# Editing an antibody Fv against the UPF0102 protein FXF47_03565

The target is the bacterial UPF0102 protein FXF47_03565, and the binder is an antibody Fv. All structures and binding outcomes here come from computation, not measurement.

Target sequence: MKNNQDKGSAGEKKALEYLKKNDYKIIDTNFNSKFGEIDIIAEKGENLVFVEVKYRKGNSYGSPLEAITRKKQRTIIKVSRYYLLLNGEKYLKYYIRYDVIGIKGNNLEHIKGAFYE

Starting design: VH: EVQLQESGPSLVKPSQTLSLTCSVTGDSITNGLWSWIRKFPGNKLEYMGYIPFSGITYYHPSLKSRISITRDTSKNQHYLQLSSVTTEDTATYYCANGSLEYWGEGTLVTVSA VL: DIVLTQSPATLSVTPGDSVSLSCRASQSIDKVLHWYQQKSHESPRLLIKYATVLESGIPSRFSGSGSGTDFTLSINSVETEDFGMYFCQQGDSRPFTFGGGTKLEIK

Folding the sequences together gives this model.
């Protein structure tokens, strides 16, 4: 059993619990495509939100924003556009938002609108 | 590096439509969300609206009856139209990307008879 | 609409001084608060995003802090190129709004 998978799964569970507690409706998890994957897809109000979950060691420096490369941001954007194409007009009128949730030990930081298209 | 440049008339008469063009280089406008912001005399900034990849625009509620943001992907340009202008619309108009990391140089538009 | 109140309106300092600029939100915006610098005849320049994250290429003498409703931009040892206007902006709730600005000027 690999430590990184266990930590990723635990991190995603904590992120899901946080989002549900904060009135997000979970639409999908672990959406995979040939372009990459998106950890969590959720909605709240007029926003359709694509969430990247980052697990950080307890003494890691910096914000979760610093852990997300521009290459990763572009991948998430590409995958999200593919998701929207697959779901047609269902989400056409939503405002699109990209969030990062960083988990550092028992602490969770949610960065709304962490990057843009 | 992404660069943005506004163009259009510097003087518009009351009741006319203000029309501005934002020309984007260094990236395709289909790869981003593109915004308009204006700065009034006295240093007040107002976020006017944006056009995202989907083409479904967002507009500031106070402007919704008068504003239109559109694009032409073949020219890599997006556009602002603001109808029925008054002297209170005198401002420097900026285009920017969605994160407001990249801004145009701004263009002063004066609304005067 | 979320109102961002910046204080002071004007801050007069000598190069080398360290300063703090305040931005207060009318309701919680979590950490979705960004800081911009605008010098005369220039466009706004992003300095700090998400209250604390320094934008690439911005000198380390700039830093940000705060969460919820109270936010601070700090400049450690002001340099002559730092004089100008500073604006905060919230991206938490539509409509997105800016503060009224703080003018940093030479004493």
């Amino acid at each position: 059993m690999k430590n990184n998978q266990d930590k990723g799964s635990a991190g995603e569970k904590k992120a899901l619990e946080y989002l549900k507690k904060n009135d997000y409706k979970i639409i999908d998890t672990n959406f995979n495509s040939k372009f990459g994957e998106i950890d969590i897809i959720a909605e709240k109000g007029e926003n359709l939100v694509f969430v990247e979950v980052k697990y950080r060691k307890g003494n890691s420096y910096g914000s979760p924003l610093e852990a997300i490369t521009r290459k990763k941001q572009r991948t998430i954007i590409k995958v999200s556009r593919y998701y929207l194409l697959l779901n047609g007009e269902k989400y056409l009128k939503y405002y699109i938002r990209y969030d990062v949730i960083g988990i550092k030990g028992n602490n969770l930081e949610h960065i709304k609108g962490a990057f843009y298209e | 590096e992404v660069q943005l440049q506004e163009s259009g008339p510097s003087l518009v008469k009351p009741s006319q439509t203000l029309s501005l063009t934002c020309s984007v280089t260094g990236d395709s406008i289909t790869n981003g969300l593109w915004s308009w912001i204006r700065k009034f005399p006295g240093n007040k900034l107002e976020y006017m609206g944006y056009i995202p990849f989907s083409g479904i625009t967002y507009y500031h509620p106070s402007l919704k009856s008068r504003i239109s943001i559109t694009r032409d992907t073949s020219k890599n340009q997006h556009y602002l139209q603001l109808s029925s202008v008054t002297t209170e619309d005198t401002a420097t108009y900026y285009c920017a990307n969605g994160s407001l990391e990249y801004w145009g140089e701004g263009t002063l538009v004066t609304v005067s008879a | 609409d979320i109102v961002l109140t910046q204080s002071p309106a004007t801050l007069s300092v000598t190069p080398g001084d360290s300063v703090s600029l305040s931005c207060r939100a009318s309701q919680s915006i979590d950490k979705v608060l960004h800081w911009y610098q605008q010098k005369s005849h220039e466009s706004p320049r992003l300095l700090i995003k998400y209250a604390t994250v320094l934008e690439s290429g911005i000198p380390s003498r700039f830093s940000g802090s705060g969460s919820g409703t109270d936010f601070t931009l700090s400049i450690n040892s002001v340099e002559t190129e730092d004089f100008g206007m500073y604006f905060c902006q919230q991206g938490d709730s539509r409509p997105f709004t800016f503060g009224g600005g703080t003018k940093l000027e030479i004493k």

Numbering runs sequentially along each chain. HC and LC mark the binder's heavy and light chains, and unprefixed residues belong to the target.

At the start, the HC T30 backbone hydrogen-bonds to R81. In CDR-H2, HC F53 rests against R81 and bonds through its backbone to the terminal E117, while HC I56 and HC Y58 meet L92 and Y95. HC S99, in CDR-H3, touches Y116. LC Y50 and LC V53 cover L65, LC K31 and LC D92 form salt bridges with E109 and K112, and LC R94 reaches N47 and Y95.

## Trial 1: HC G32→R + HC I56→L + LC V53→I

HC G32, in CDR-H1, only grazes R81 and E117. HC I56 rests on L92, and LC V53, in CDR-L2, on L65. The variant comes out ahead in the prediction and becomes the working design.

HC R32 lies against E117, though near the like-charged R70, and HC L33 gains a backbone bond to E117. LC I53 covers S63 as well as L65, while HC L56 makes only light contact. Better coverage by the longer side chains may explain the gain, but no edit can be credited alone.

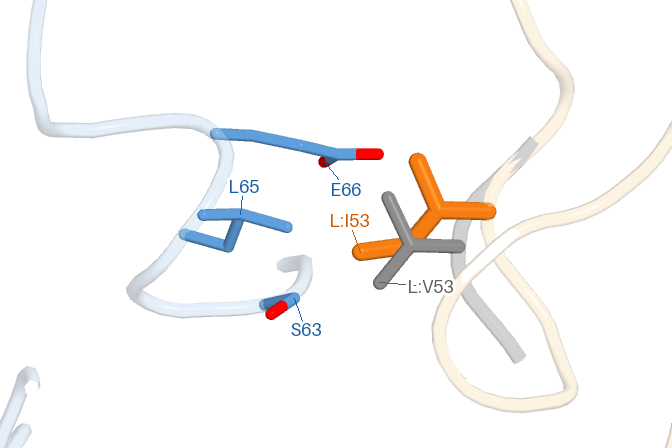
LC V53→I beside S63, L65 and E66, with the old side chain gray, the new one orange and target residues blue. Only one of the repeated predictions is pictured each time, with dashes for its possible hydrogen bonds; the discussion ignores those that don't recur across predictions.

## Trial 2: HC S99→R

HC S99 sits against the ring of Y116. With arginine there, the design comes out far behind in the prediction. No reliable placement emerges, perhaps because a long, charged side chain cannot fit where serine does.

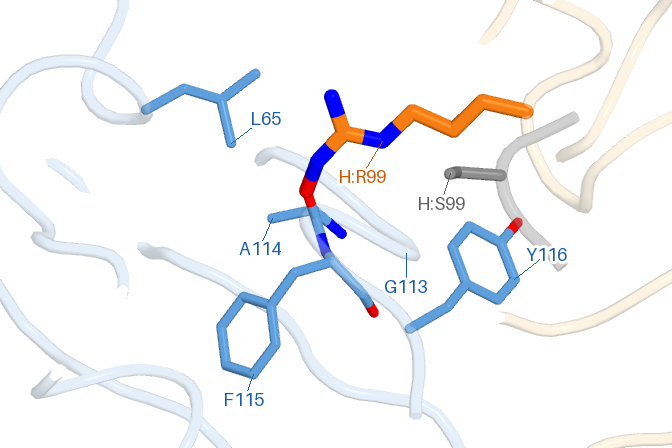
HC S99→R with L65, G113, A114, F115 and Y116.

## Trial 3: HC Y50→V + HC F53→S + HC S99→V

HC Y50 brushes Y95, HC F53 contacts R81 and E117, and HC S99 meets Y116. The prediction puts this combination far behind. Its position on the target is uncertain, so the loss cannot be traced to a particular contact or edit.

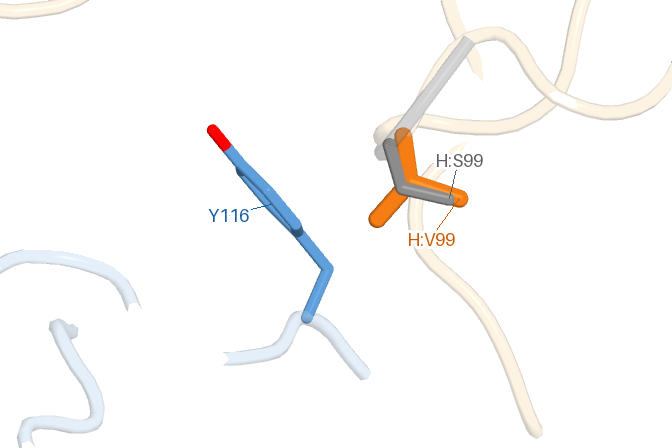
HC S99→V near Y116, with the variant laid onto the earlier pose.

## Trial 4: HC N31→Q + HC P52→Q

HC N31 and HC P52 both have only glancing contact with E117. The pair comes out ahead in the prediction and is carried forward.

The HC Q31 backbone bonds to R81. HC Q52 lies against I96 and hydrogen-bonds to the backbone of Y94 and I96. Unlike proline, glutamine has an amide that can both donate and accept hydrogen bonds, which suits an exposed strand edge. That is a plausible source of the gain, although the edits are not tested separately.

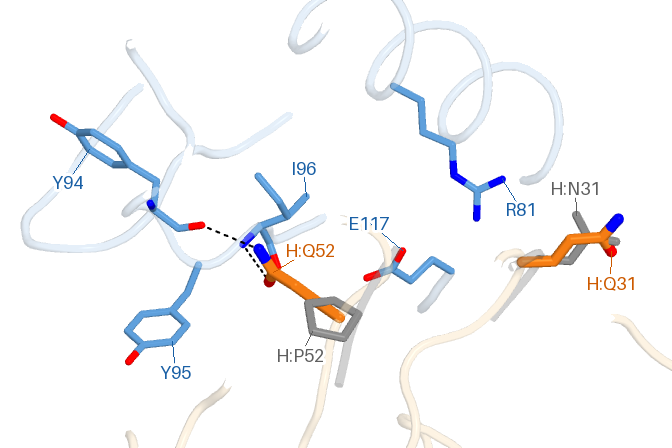
HC P52→Q + HC N31→Q with R81, Y94, Y95, I96 and E117.

## Trial 5: LC Y50→M

LC Y50 nestles among L65, I111 and A114 and hydrogen-bonds to the G113 backbone. Methionine leaves the design far behind in the prediction.

It only skims this patch, and the salt bridge from LC D92 to K112 goes, though HC E101 gains one with R70. The site appears to need tyrosine's broad ring and hydroxyl more than a merely nonpolar chain.

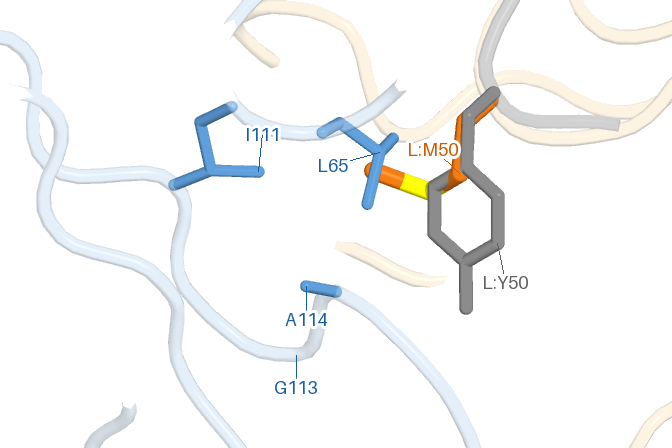
LC Y50→M with L65, I111, G113 and A114, the old binder laid onto the new pose.

## Trial 6: HC R32→Y + HC S99→L

HC R32 lies along E117, and HC S99 against Y116. In the prediction, the variant ends up far behind.

HC L99 still meets Y116, but HC Y32 hardly reaches E117. Losing a positive charge near that acidic residue could be costly, as could extra bulk at HC 99.

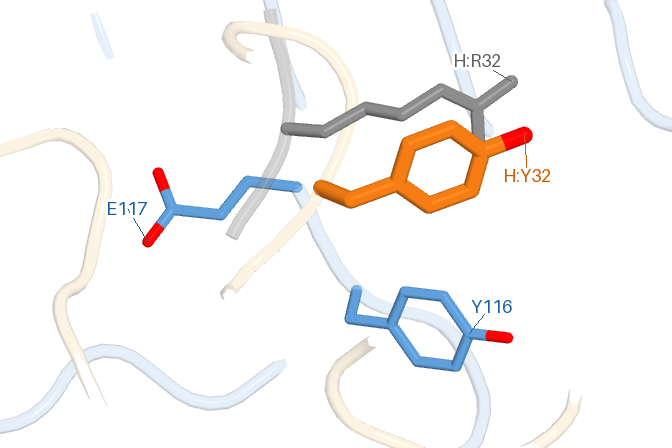
HC R32→Y with Y116 and E117.

## Trial 7: HC R32→F + HC F53→M + LC R94→S

HC R32 contacts E117, and HC F53 now spans R81, L84, I96 and E117. LC R94, in CDR-L3, bonds to N47 and leans on Y95. Together the edits come out far behind in the prediction.

The binder finds no dependable position. Two arginines with target contacts disappear at once, and either might matter.

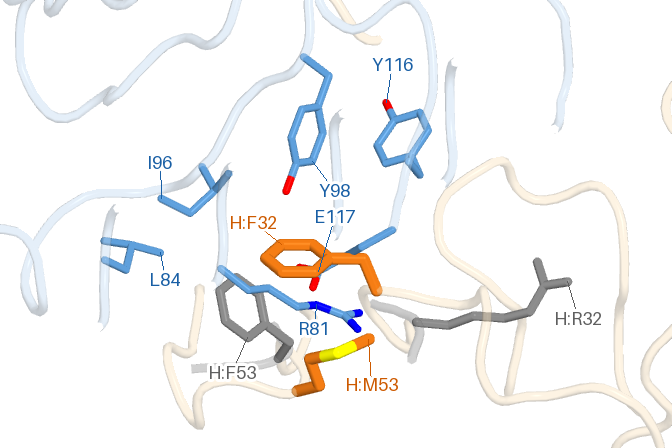
HC R32→F + HC F53→M near R81, L84, I96 and E117, with the variant laid onto the earlier pose.

## Trial 8: HC L56→R + LC R94→E

In the working design HC L56 lies across K93, Y94 and Y95, and LC R94 meets Y95 and N47. This pair lands far behind in the prediction.

The complex is too uncertain to read. Placing arginine beside K93 could cause repulsion, and glutamate would reproduce neither the reach nor the hydrogen-bond donors of LC R94.

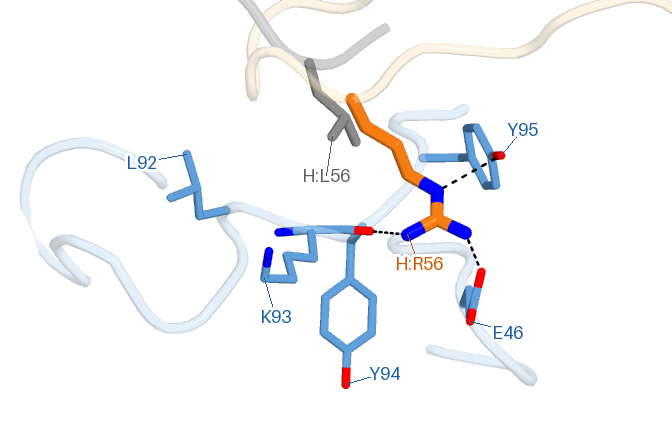
HC L56→R with E46, L92, K93, Y94 and Y95.

## Trial 9: HC Y58→F

HC Y58 rests against Y95. Removing its hydroxyl comes out about level in the prediction, and the working design keeps tyrosine. Phenylalanine holds the same contact, suggesting that the ring does the work.

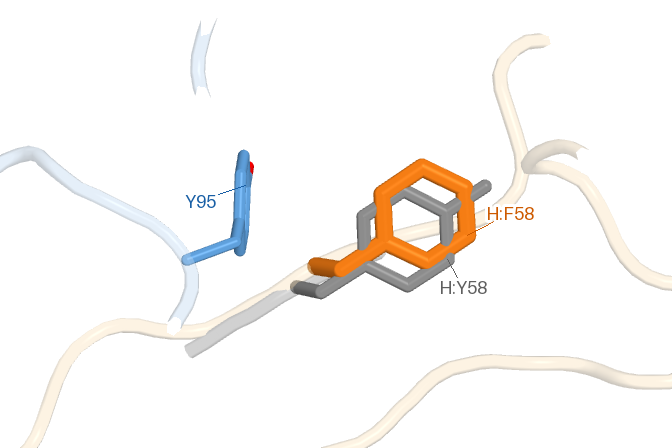
HC Y58→F beside Y95.

## Trial 10: HC R32→G + HC F53→Y + HC L56→S

The old residues contact E117, the surface around R81, and the K93 to Y95 stretch, respectively. The prediction places the variant far behind.

No trustworthy arrangement results. Shortening HC 32 and HC 56 presumably removes useful contact, but the effect of the added hydroxyl at HC 53 cannot be separated from that.

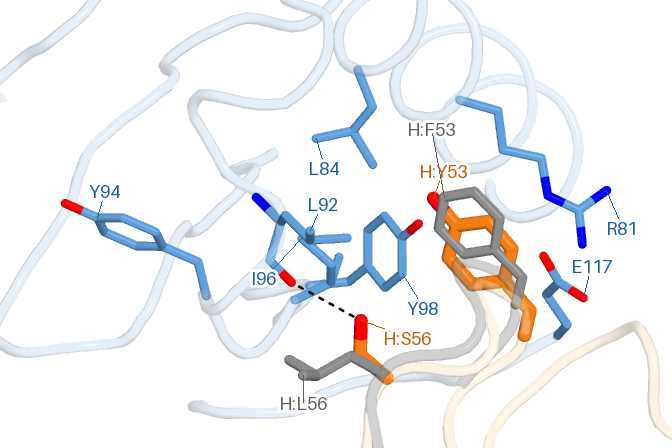
HC F53→Y + HC L56→S with R81, L84, L92, Y94, I96 and E117.

## Trial 11: HC F53→D + HC Y58→R + LC R94→H

HC F53 sits among R81, L84, I96 and E117. HC Y58 and LC R94 both touch Y95, the latter also bonding to N47. These edits come out far behind in the prediction.

HC D53 forms a salt bridge with R81, and HC R58 stays against Y95. However, LC H94 keeps no stable contact, and HC R32 now meets Y98 close to the like-charged R81. These costs may outweigh the new ion pair.

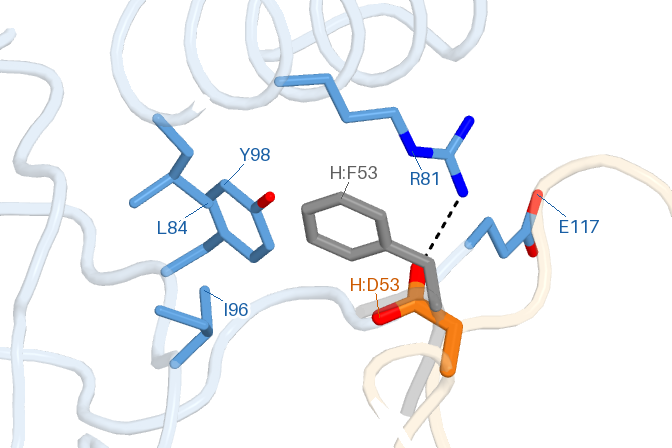
HC F53→D with R81, L84, I96, Y98 and E117.

## Trial 12: HC Q31→N + HC R32→G

Both edits restore starting residues, where HC Q31 bonds to R81 through its backbone and HC R32 contacts E117. The reversion falls far behind in the prediction.

HC N31 still bonds to R81, but HC G32 offers E117 very little. HC L33 trades E117 for Y116, and HC F53 loses its backbone bond to E117. A loosened hold on the target's terminus is the likely reason.

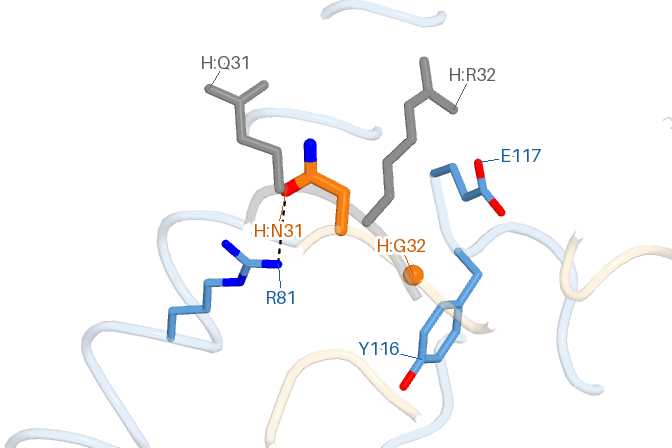
HC Q31→N + HC R32→G with R81, Y116 and E117.

## Trial 13: HC F53→S

HC F53 lies against R81, L84, I96 and E117, with a backbone bond to E117. Serine comes out far ahead in the prediction and enters the working design.

It keeps that backbone bond and adds a side-chain hydrogen bond to E117. Across the interface, LC K31 regains its salt bridge with E109, and LC V32 meets I111. A small hydroxyl probably suits this charged spot better than a ring and may let the whole Fv settle. The same edit was part of trial 3, where the accompanying edits or the earlier background apparently masked its value.

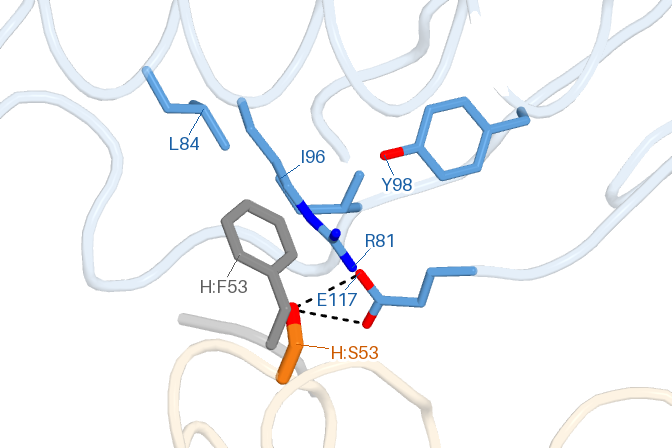
HC F53→S with R81, L84, I96, Y98 and E117.

## Trial 14: HC Y50→L + LC Y50→K + LC D92→S

HC Y50 contacts Y95, LC Y50 covers L65, I111, G113 and A114, and LC D92 pairs with K112. The result is far behind in the prediction.

The binder adopts a different pose, with HC L50 on L92, LC K50 just reaching E89 and LC S92 making a backbone bond to G88. Removing both rings and the salt bridge probably leaves too little to hold the original orientation.

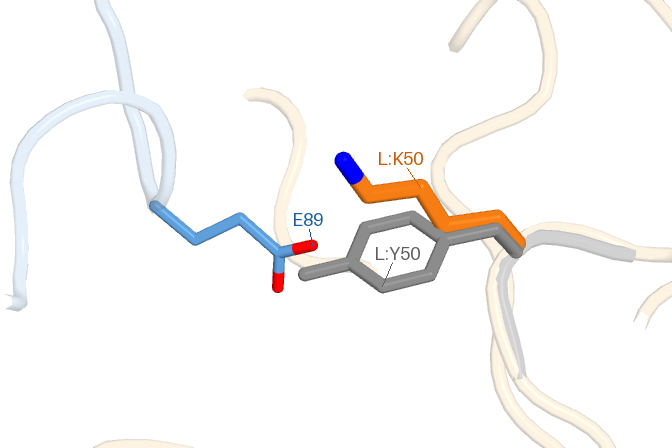
LC Y50→K near E89, with the old binder laid onto the new pose.

## Trial 15: HC R32→F

HC R32 rests on E117. Changing it alone puts the design far behind in the prediction.

Phenylalanine still touches E117, while LC V32 loses I111. Contact alone seems insufficient, and arginine's charge or flexibility may be what counts. That fits the losses in the combinations carrying glycine, tyrosine or phenylalanine here.

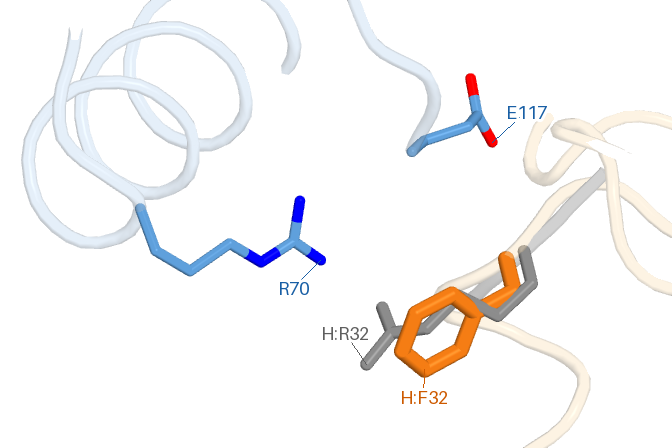
HC R32→F with R70 and E117.

## Trial 16: HC Q52→W + HC S53→T + LC K31→M

HC Q52 bonds to the Y94 and I96 backbone, HC S53 bonds to E117, and LC K31, in CDR-L1, pairs with E109. This set comes out far behind in the prediction.

Where the binder sits is unresolved. Tryptophan cannot copy glutamine's amide bonds and methionine cannot form a salt bridge, so either could be responsible. Threonine's own effect is unknown.

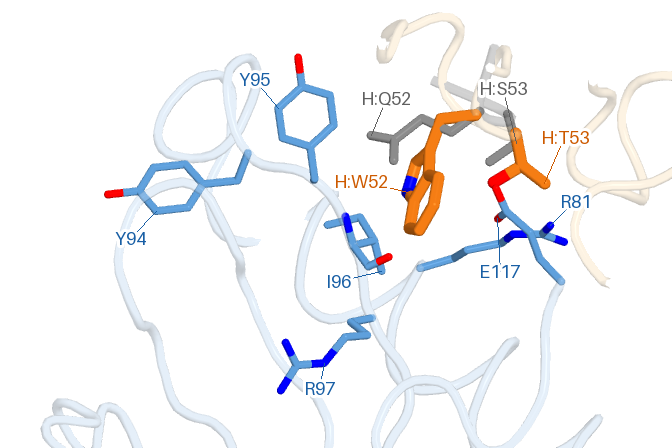
HC Q52→W + HC S53→T near R81, Y94, I96 and E117, with the variant laid onto the earlier pose.

## Trial 17: LC D92→Y

LC D92 lies against K112 and forms a salt bridge with it. Tyrosine comes out behind in the prediction.

It still touches and hydrogen-bonds to K112, but LC V32 loses I111. A neutral hydroxyl seems only a partial substitute for a carboxylate beside this lysine.

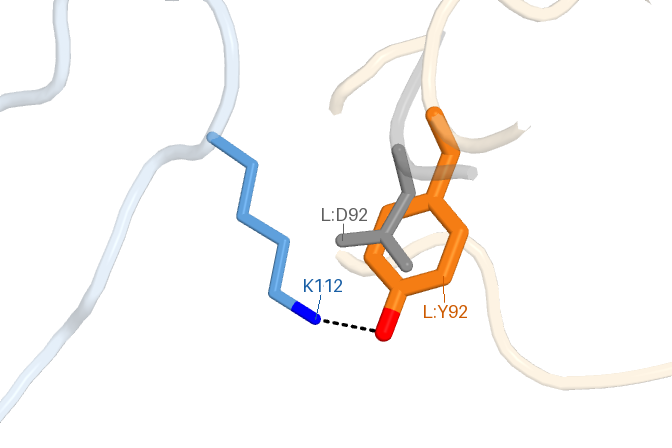
LC D92→Y beside K112.

## The final design

The best design is the one from trial 13, carrying HC N31→Q + HC G32→R + HC P52→Q + HC F53→S + HC I56→L + LC V53→I. It comes out far ahead of the start in the prediction, with a confidently modelled interface.

Final sequence: VH: EVQLQESGPSLVKPSQTLSLTCSVTGDSITQRLWSWIRKFPGNKLEYMGYIQSSGLTYYHPSLKSRISITRDTSKNQHYLQLSSVTTEDTATYYCANGSLEYWGEGTLVTVSA VL: DIVLTQSPATLSVTPGDSVSLSCRASQSIDKVLHWYQQKSHESPRLLIKYATILESGIPSRFSGSGSGTDFTLSINSVETEDFGMYFCQQGDSRPFTFGGGTKLEIK

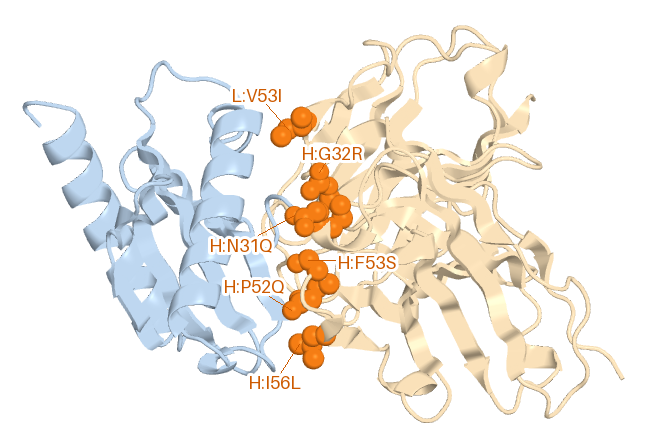
The final complex, with the target pale blue, the binder pale orange and side chains that differ from the start as orange spheres.

## What this target wants from a binder

Around E117, the predictions favor arginine at HC 32 and a small hydrogen-bonding serine at HC 53, both supported by single edits. Glutamines at HC 31 and HC 52, which help as a pair, address R81 and the backbone of Y94 and I96. Y95 is met by HC Y50, HC L56, LC R94 and a ring at HC 58, where tyrosine and phenylalanine serve about equally. Beside Y116, every variant with something larger than serine at HC 99 falls behind, though only arginine is tested alone.

On the light chain, the predictions favor tyrosine at LC 50 for the L65 and I111 patch and the adjacent backbone, with LC I53 alongside. They also favor aspartate at LC 92 opposite K112. LC K31 and LC R94 look worth keeping, although they are only changed in combinations.

The predictions argue against aromatic rings at HC 32, phenylalanine at HC 53, bulk at HC 99, and giving up the LC Y50 ring or the LC D92 charge.